# Substitutions in an antibody Fv against RlpA

The target is the probable endolytic peptidoglycan transglycosylase RlpA from Hymenobacter, possibly a single domain of it.

Target sequence: MGACVTGRSPAPYTESGIGTYYADKFEGRPTASGTTYRSRQLTAAHKTLPFGTVVRVTNPRNGRSVEVTITDRGPHVKGRIIDLSKEAARRIGIFGQGMAPVELRVVRAAPSR

Starting Fv, numbered sequentially along each chain: VH: EVQLLQSGAELVRPGALVKLSCKASGFTISEYIIHWVKQRPEQGLEWFGWIVPIFGLAIYDPKFQGKASITADTSSNTAYLQLSSLTSEDTAVYYCAGNDLGTNELPYWGQGTSVTVSS VL: DVLMTQTPLSLPVSLGDQASISCRSSQSLLTYNGENLLEWYLQKPGQSPKLLIYKASNRFSGVPDRFSGSGSGTDFTLKISRVEAEDLGVYYCFQSFINPDTFGGGTKLEIK

Here is the predicted structure of the unmutated complex.
């Protein structure tokens, strides 16, 4: 009967995999949550996390992190776990690389309805 | 021609460690994800992990963490599976399989390596 | 984990029969982009698995057109319109949407 994302569990959700970021052509397009993608915002796509969830994304190669809000769905390619906005990718040093290893940790659950 | 060639059969004792190899030819593993799949005698297929060799990033089914270690050496175009603390439960055929980074399906499979843990 | 349930576990046929194999997942495999991340593999005796169908309905290169996949969400079907001797073996469905990836338990297609 407990809430899955509201923090009853002993450990927060974590995940490791490949991170990528939105191509420029997506600027201004609607996301799955109904928001508009803006490359300057700190947002991301995830396959299943509720929209509004805040995750910390860490680049394990340089130890840099950024917090992003899940606003979109995807990526749907094996091994890829998150698509970052360009600004988020820049902050953790993966902009220009195409893809990179990342670690995710949920830091704030999506707001309740 | 794209091939995954696996190392030969292993007969090992309980508690031992074994390292299996999966060598690619006809492509470079840095452009691929390499998966490992277990099949116990007369049983089904069980996926337990993959590696993204270009990043050295290995991801496991939690049931196999601590048992399996998946690595890759891009210079030799080879992925490896190391199994530790072997028991009779580890007697199986182990397959490697590959997909390129842009896809999900597994069109390339090695021939399998038989591991027998004999007490 | 996504549980993949195949039925039947064993499917005896005569050559030339139509065969139908069901796979049900405990969670939807339908992506937001409208793709179902469900695959079918055949493992013949003594061989490694071979890819037949990806994204629920797409035949992989070289797979005969007597194989067809259908279904969406949680319910999927593999059909063989006229079974040939080379089609005998164990069929597995496989989901690659939710980590960890999982296989179904298998369906053995065999001669009556």
């Amino acid at each position: 009967m407990g809430a899955c994302v509201t923090g009853r569990s002993p450990a927060p959700y974590t995940e490791s995999g490949i991170g990528t970021y939105y191509a420029d052509k997506f600027e201004g397009r609607p996301t799955a949550s109904g928001t508009t993608y803006r490359s300057r915002q700190l947002t991301a796509a995830h396959k299943t996390l509720p929209f509004g969830t805040v995750v910390r994304v860490t680049n394990p190669r340089n130890g840099r992190s950024v917090e992003v809000t899940i606003t979109d769905r995807g990526p749907h390619v094996k091994g890829r776990i998150i698509d970052l906005s360009k600004e988020a990718a820049r902050r953790i040093g993966i902009f220009g690389q195409g893809m990179a290893p990342v670690e995710l940790r949920v830091v704030r659950a999506a707001p309740s309805r | 021609e794209v091939q995954l060639l696996q190392s030969g059969a292993e007969l090992v004792r309980p508690g031992a460690l074994v390292k299996l190899s999966c060598k690619a030819s006809g492509f470079t593993i840095s452009e691929y994800i390499i998966h490992w799949v277990k099949q116990r005698p007369e049983q089904g297929l069980e996926w337990f992990g993959w590696i993204v060799p270009i990043f050295g990033l290995a991801i496991y089914d939690p049931k196999f963490q601590g048992k399996a270690s998946i690595t890759a050496d891009t210079s030799s175009n080879t992925a490896y599976l190391q199994l530790s603390s072997l028991t009779s439960e580890d007697t199986a055929v182990y397959y490697c399989a590959g997909n390129d980074l842009g896809t999900n399906e597994l069109p390339y499979w090695g021939q399998g390596t038989s591991v027998t843990v004999s007490s | 984990d996504v549980l993949m349930t195949q039925t039947p576990l064993s499917l005896p046929v005569s050559l030339g029969d139509q065969a139908s194999i069901s796979c049900r997942s405990s969670q939807s495999l339908l992506t937001y982009n409208g793709e179902n991340l469900l695959e079918w593999y055949l493992q013949k005796p003594g061989q490694s698995p071979k890819l037949l169908i990806y994204k629920a309905s797409n035949r992989f290169s070289g797979v005969p057109d007597r194989f067809s996949g259908s279904g969406s969400g949680t319910d999927f079907t593999l059909k063989i319109s006229r079974v040939e001797a080379e089609d005998l073996g164990v069929y597995y469905c496989f989901q690659s949407f939710i980590n960890p990836d999982t296989f179904g338990g298998g369906t053995k297609l065999e001669i009556k």

All structures and binding outcomes here come from computation, and none has been measured.

## Trial 1

VH L57F + VH I59V lowers predicted affinity relative to the reference, the best design so far, which remains the starting Fv. In CDR-H2, F57 keeps leucine's contact with target G17 and also reaches P101. The shorter V59, however, only grazes target S16, where isoleucine sits snugly, and VH W50 loses target K78. The extra aromatic surface may not make up for the looser fit.

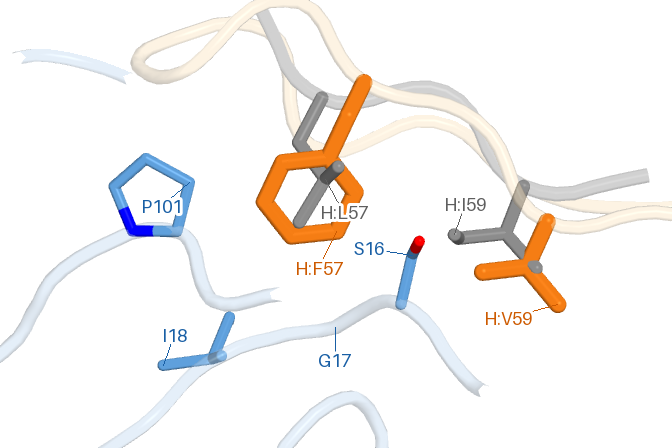
VH L57F + VH I59V beside target S16, G17, I18 and P101, with old side chains gray, new ones orange and target residues blue. Throughout, dashed lines are the polar contacts of just the one model drawn; a bond that most other predictions lack is treated as absent in the text.

## Trial 2

With VH F55W + VH L57V + VL Y32W, predicted affinity is far lower, and the reference stands. In the reference, VH F55 lies against target I18, M99, A100, P101 and R61, a mostly nonpolar patch. VH L57 covers target G17, and VL Y32 meets target A32 and R73. The variant has no reliable modelled pose, so crowding by either tryptophan is only a possibility.

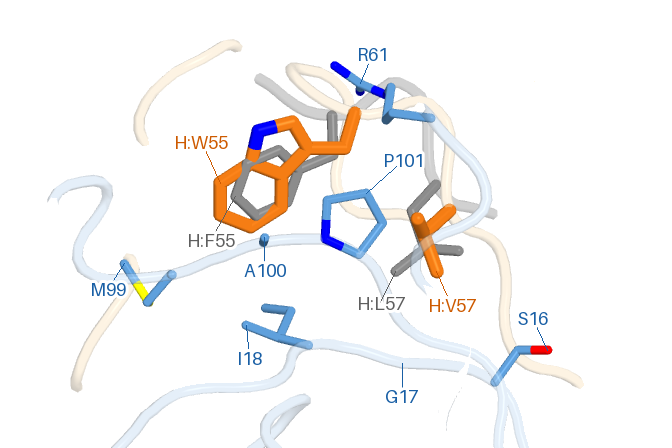
VH F55W + VH L57V near target G17, I18, R61, M99 and P101.

## Trial 3

VH I54R + VH L101F is predicted to be harmless but brings no gain, and is not kept. Position 54 trades a glancing contact with target R61 for one with M99. In CDR-H3, L101 only brushes the target, and F101 makes no lasting contact. VH L57 gains target I18 while VL N33 loses target H76. Both substituted residues are peripheral, which probably explains the tolerance.

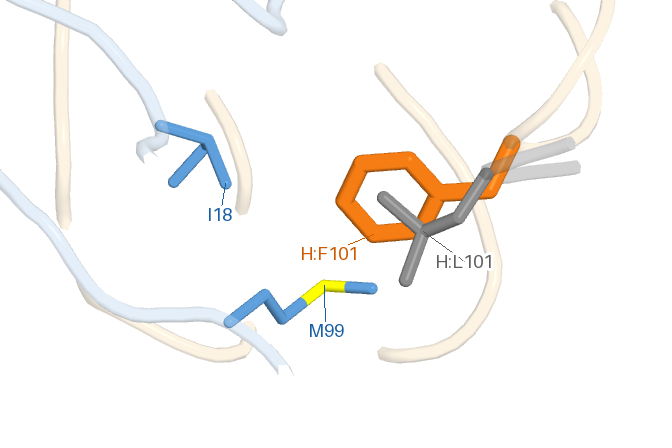
VH L101F with target I18 and M99.

## Trial 4

VH F55W + VL T31I is inferior by the score and is dropped. W55 still covers target I18, M99, A100 and P101 but no longer R61. In CDR-L1, I31 rests on target H76 just as threonine does. VH W50 also loses target K78, and VL N33 loses H76. Tryptophan can evidently occupy the nonpolar patch, though its bulk may shift the neighboring loops. The two substitutions' effects cannot be separated.

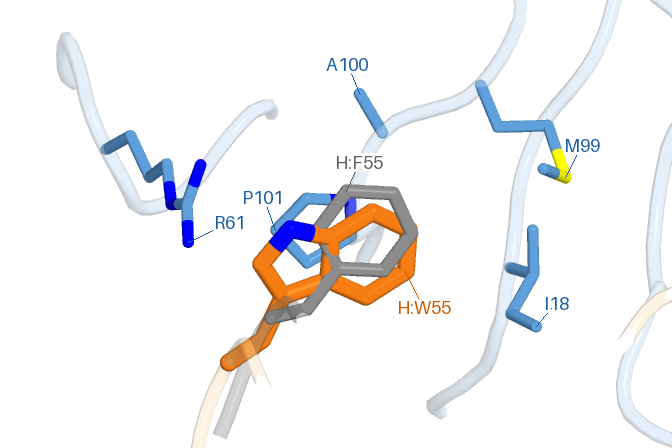
VH F55W against target I18, R61, M99, A100 and P101.

## Trial 5

VL Y32F leaves predicted affinity essentially unchanged, so the reference keeps tyrosine. Phenylalanine lies against target A32 and R73 in the same way, suggesting that the ring does the work and the hydroxyl is dispensable. VH W50 loses target K78 again, here at no evident cost.

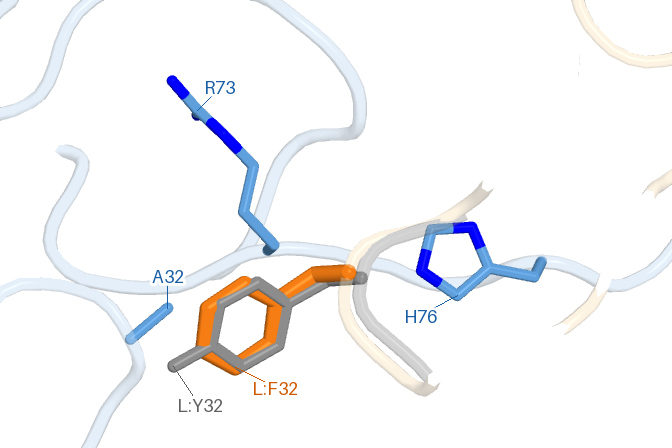
VL Y32F beside target A32, R73 and H76.

## Trial 6

Predicted affinity decreases sharply with VH F55Y, which is discarded. Phenylalanine's fit against target I18, R61, M99, A100 and P101 gives way to a complex that cannot be modelled with confidence. Since the larger tryptophan holds a pose in trial 4, size alone is an unlikely cause. More plausibly, the hydroxyl at the ring's tip points into nonpolar surface, where it would shed water without finding a hydrogen-bond partner.

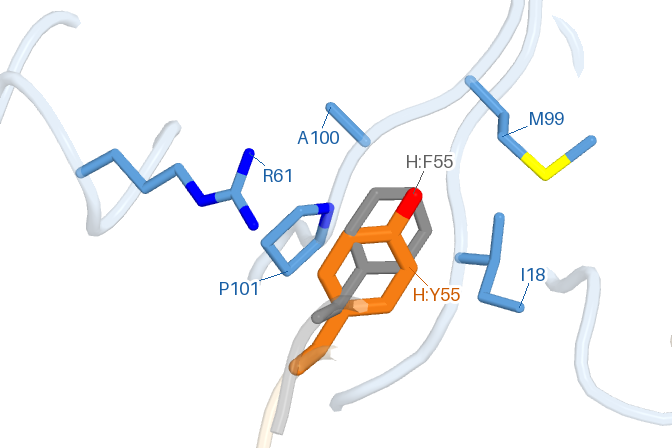
VH F55Y at target I18, R61, M99, A100 and P101.

## Trial 7

VH V52D + VH N104S + VL Y32L is predicted to be very harmful, and the reference is unchanged. No dependable pose emerges, but each substitution has a possible cost. D52 puts a charge where valine touches nonpolar target I18. S104 may be too short to reproduce asparagine's hydrogen bonds to the backbone of target H76 and K78. L32 removes the ring that lies against target A32 and R73.

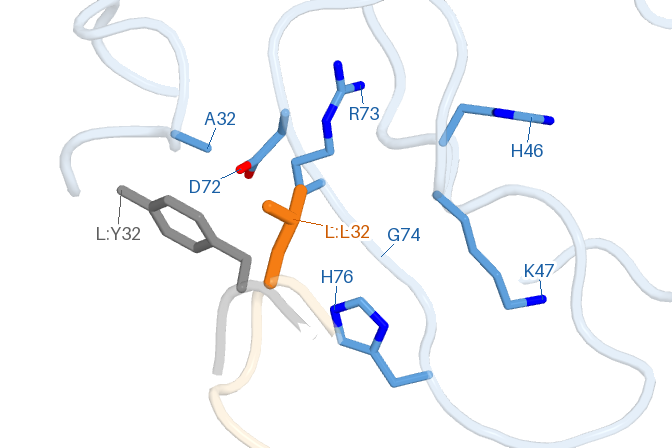
VL Y32L, overlaid on the reference pose, near target A32, R73 and H76.

## Trial 8

For VH L57R + VH G102A, predicted affinity is much lower, and neither is kept. In the reference, L57 rests on the target strand at G17, while G102 in CDR-H3 skims target V77 and R80. Arginine's long, charged side chain may suit that strand poorly, or alanine may restrict a loop that needs glycine's flexibility. The variant's placement is too uncertain to tell.

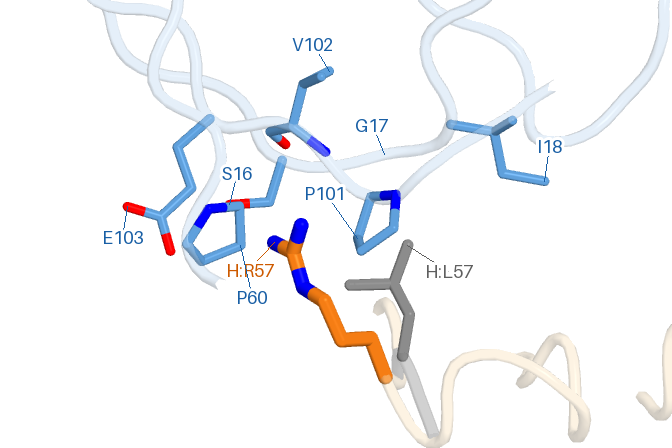
VH L57R, overlaid on the reference pose, near target S16, G17, I18 and P101.

## Trial 9

Predicted affinity increases with VH E31S + VH V52A, and this variant becomes the reference. Position 31 in CDR-H1 has no persistent target contact before or after. A52 touches target I18 more lightly than valine does, but its neighbors engage: VH W50 gains I18 while losing K78, VH L57 reaches target P101, and the VH I54 backbone hydrogen-bonds to target R61. A smaller residue may let CDR-H2 settle closer, although removing the charge at 31 could also contribute.

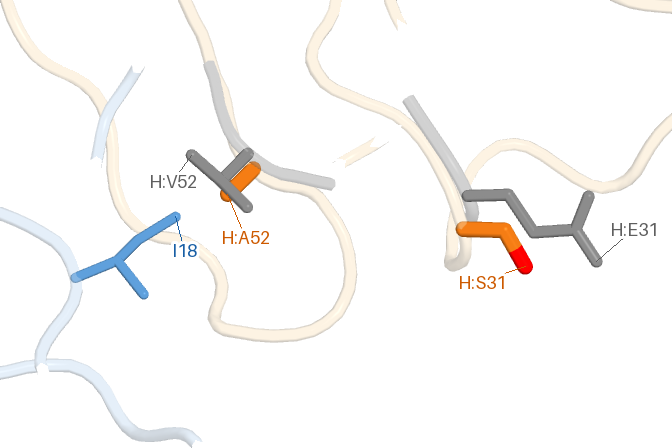
VH V52A + VH E31S, shown with target I18.

## Trial 10

VH H35L + VH F55R + VL L37V is far inferior by the score, so the trial 9 design stays. There, VH H35 contacts target K78, VL L37 contacts target H76, and VH F55 covers the nonpolar patch while its backbone hydrogen-bonds to target R61. The variant yields no trustworthy pose. A positive charge on that patch, close to R61, is a plausible cause, but the other substitutions also alter contacting residues.

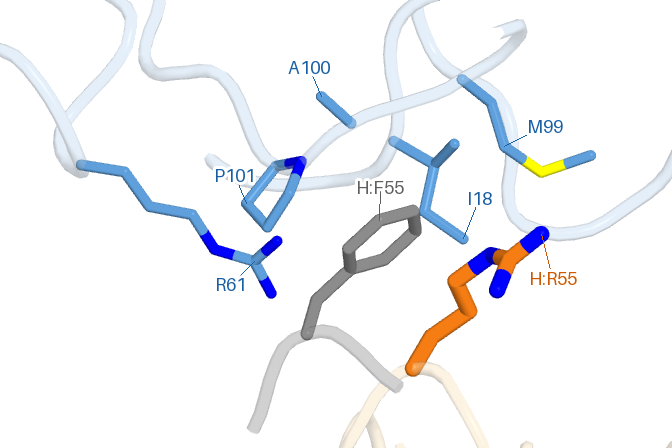
VH F55R near target I18, R61, M99, A100 and P101.

## Trial 11

VH I59T + VH N99E greatly decreases predicted affinity and is set aside. In the reference, I59 leans on target S16, and N99 in CDR-H3 lightly touches target K78. A glutamate might be expected to pair with that lysine, yet no convincing pose is found. It may be badly positioned, or the smaller, polar threonine may cover S16 poorly.

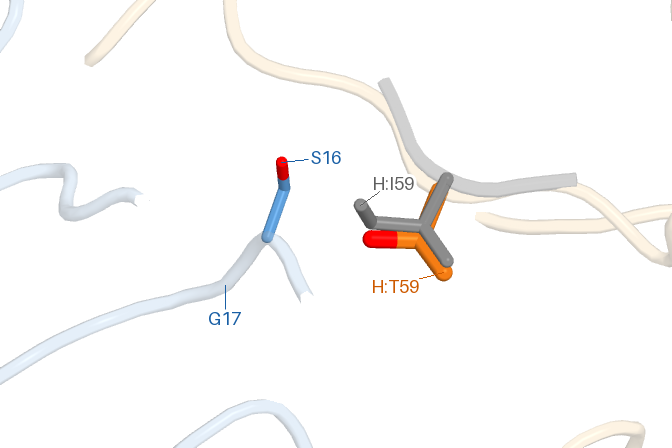
VH I59T, overlaid on the reference pose, beside target S16 and G17.

## Trial 12

VH I33L is predicted to be helpful and is carried into the reference. In CDR-H1, isoleucine only skims target I18, K78 and G79, whereas leucine sits firmly against K78, and VL E39 now forms a salt bridge with that lysine. The gain comes despite VH H35 losing K78, and despite target R61 losing its hydrogen bond to VH I54 and its packing with VH F55. Leucine branches farther from the backbone, which may help it support the lysine's hydrocarbon stem and orient the charged tip toward E39.

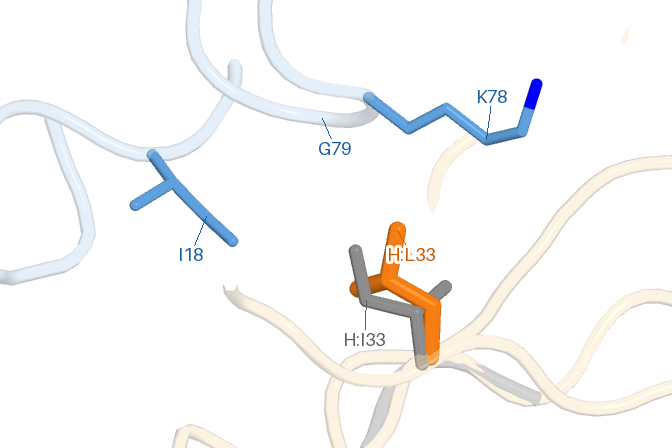
VH I33L with target I18, K78 and G79.

## Trial 13

Predicted affinity is far lower with VH F55R + VL L37F, and the trial 12 design is retained. The substitutions replace the ring on target I18, M99, A100 and P101 and the leucine against target H76, leaving no credible pose. This echoes trial 10 and fits a patch that disfavors charge. Both trials also change VL L37, however, so arginine's effect is not isolated.

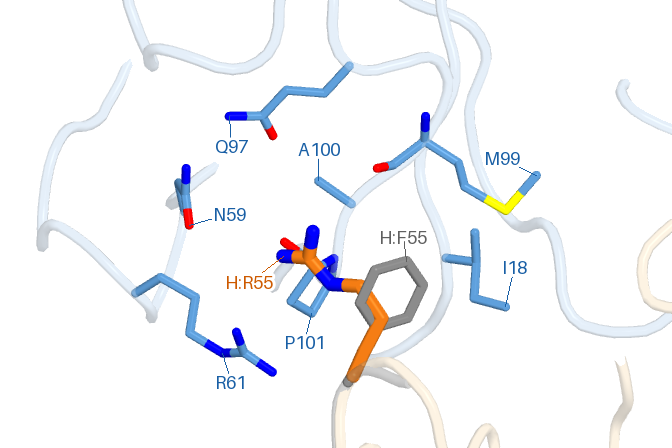
VH F55R, overlaid on the reference pose, near target I18, R61, M99, A100 and P101.

## Trial 14

With VH F55L + VH D100E + VL N33Y, predicted affinity is higher, and all three enter the reference. L55 preserves the contacts with target I18, M99, A100 and P101 and the backbone hydrogen bond to R61, so the patch does not require a ring. VL Y33 lies against target H76, which asparagine only grazes in the previous reference. VH position 100 makes no stable contact either way. VH I54, L57 and I59 gain target Q97, I18 and G17, respectively. A closer CDR-H2 fit and the new ring on H76 may both help.

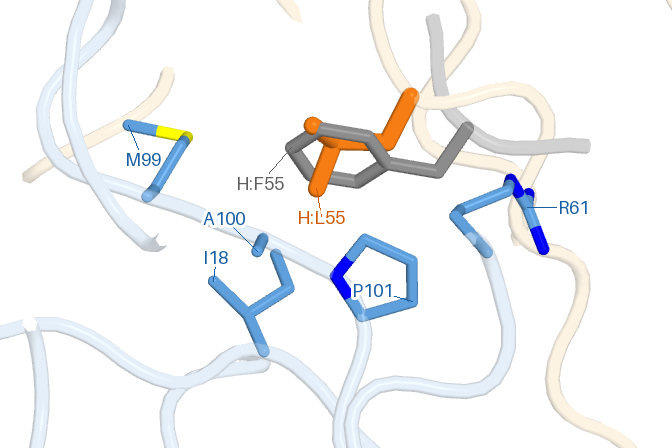
VH F55L against target I18, R61, M99, A100 and P101.

## Trial 15

VH N104G + VL Y32D is predicted to be strongly harmful and is not adopted. G104 keeps a backbone hydrogen bond to target K78, but loses asparagine's side-chain bonds to the H76 and K78 backbone and its contact with V77. VL D32 touches target R73 without forming a salt bridge and gives up A32. VL L37 also loses target H76. Losing either the hydrogen bonds or the ring could explain the drop.

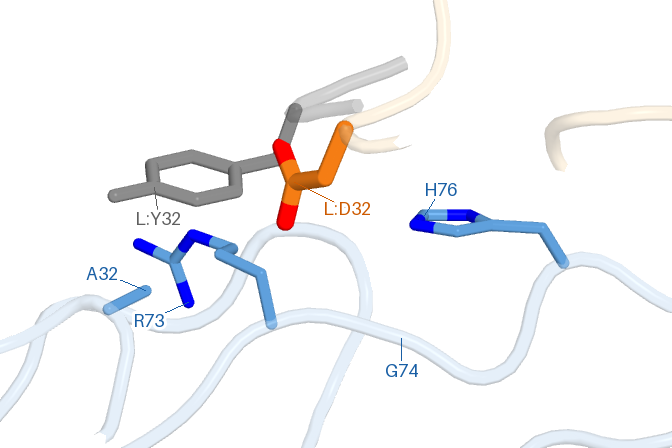
VL Y32D beside target A32, R73, G74 and H76.

## The final design and what the target favors

The best design is that of trial 14, carrying VH E31S + VH I33L + VH V52A + VH F55L + VH D100E + VL N33Y. Its predicted affinity is far higher than that of the starting Fv, and its interface is modelled with confidence.

Final Fv: VH: EVQLLQSGAELVRPGALVKLSCKASGFTISSYLIHWVKQRPEQGLEWFGWIAPILGLAIYDPKFQGKASITADTSSNTAYLQLSSLTSEDTAVYYCAGNELGTNELPYWGQGTSVTVSS VL: DVLMTQTPLSLPVSLGDQASISCRSSQSLLTYYGENLLEWYLQKPGQSPKLLIYKASNRFSGVPDRFSGSGSGTDFTLKISRVEAEDLGVYYCFQSFINPDTFGGGTKLEIK

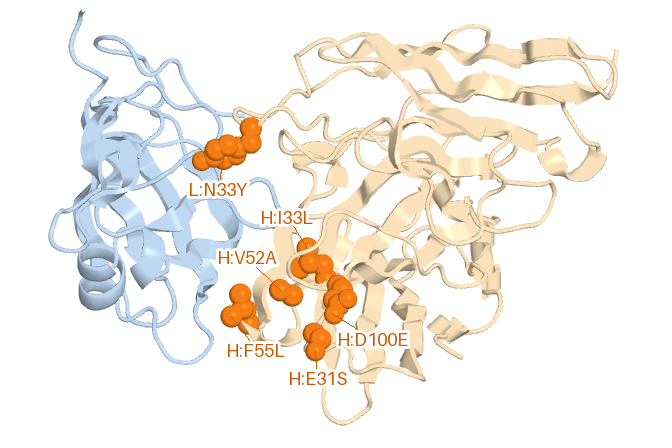
The final complex, with the target pale blue, the Fv pale orange and side chains that differ from the start as orange spheres.

On target S16–I18 and M99–P101, the predictions favor nonpolar CDR-H2 side chains: leucine or phenylalanine at VH 55, leucine at 57, isoleucine at 59 and tryptophan at 50, with room left by a small residue at 52. The backbone of VH L55 and G56 holds target R61.

On the target loop H76–K78, they favor a mix of packing and polar bonds. VH L33 and N99 flank K78, VL E39 pairs with its charge, VL S96 hydrogen-bonds to it, and VH N104 binds the loop's backbone. VL T31, Y33, L37 and F97 surround target H76, with F97 also holding target K47. Target A32 and R73 are suited by tyrosine or phenylalanine at VL 32.

The clearest thing to avoid is tyrosine at VH 55. On evidence from combined substitutions only, the predictions also disfavor tryptophan at VH 55, charges at VH 52, 55 or 57, glutamate at VH 99, smaller residues at VH 59 or 104, replacing VL L37, and losing the ring at VL 32.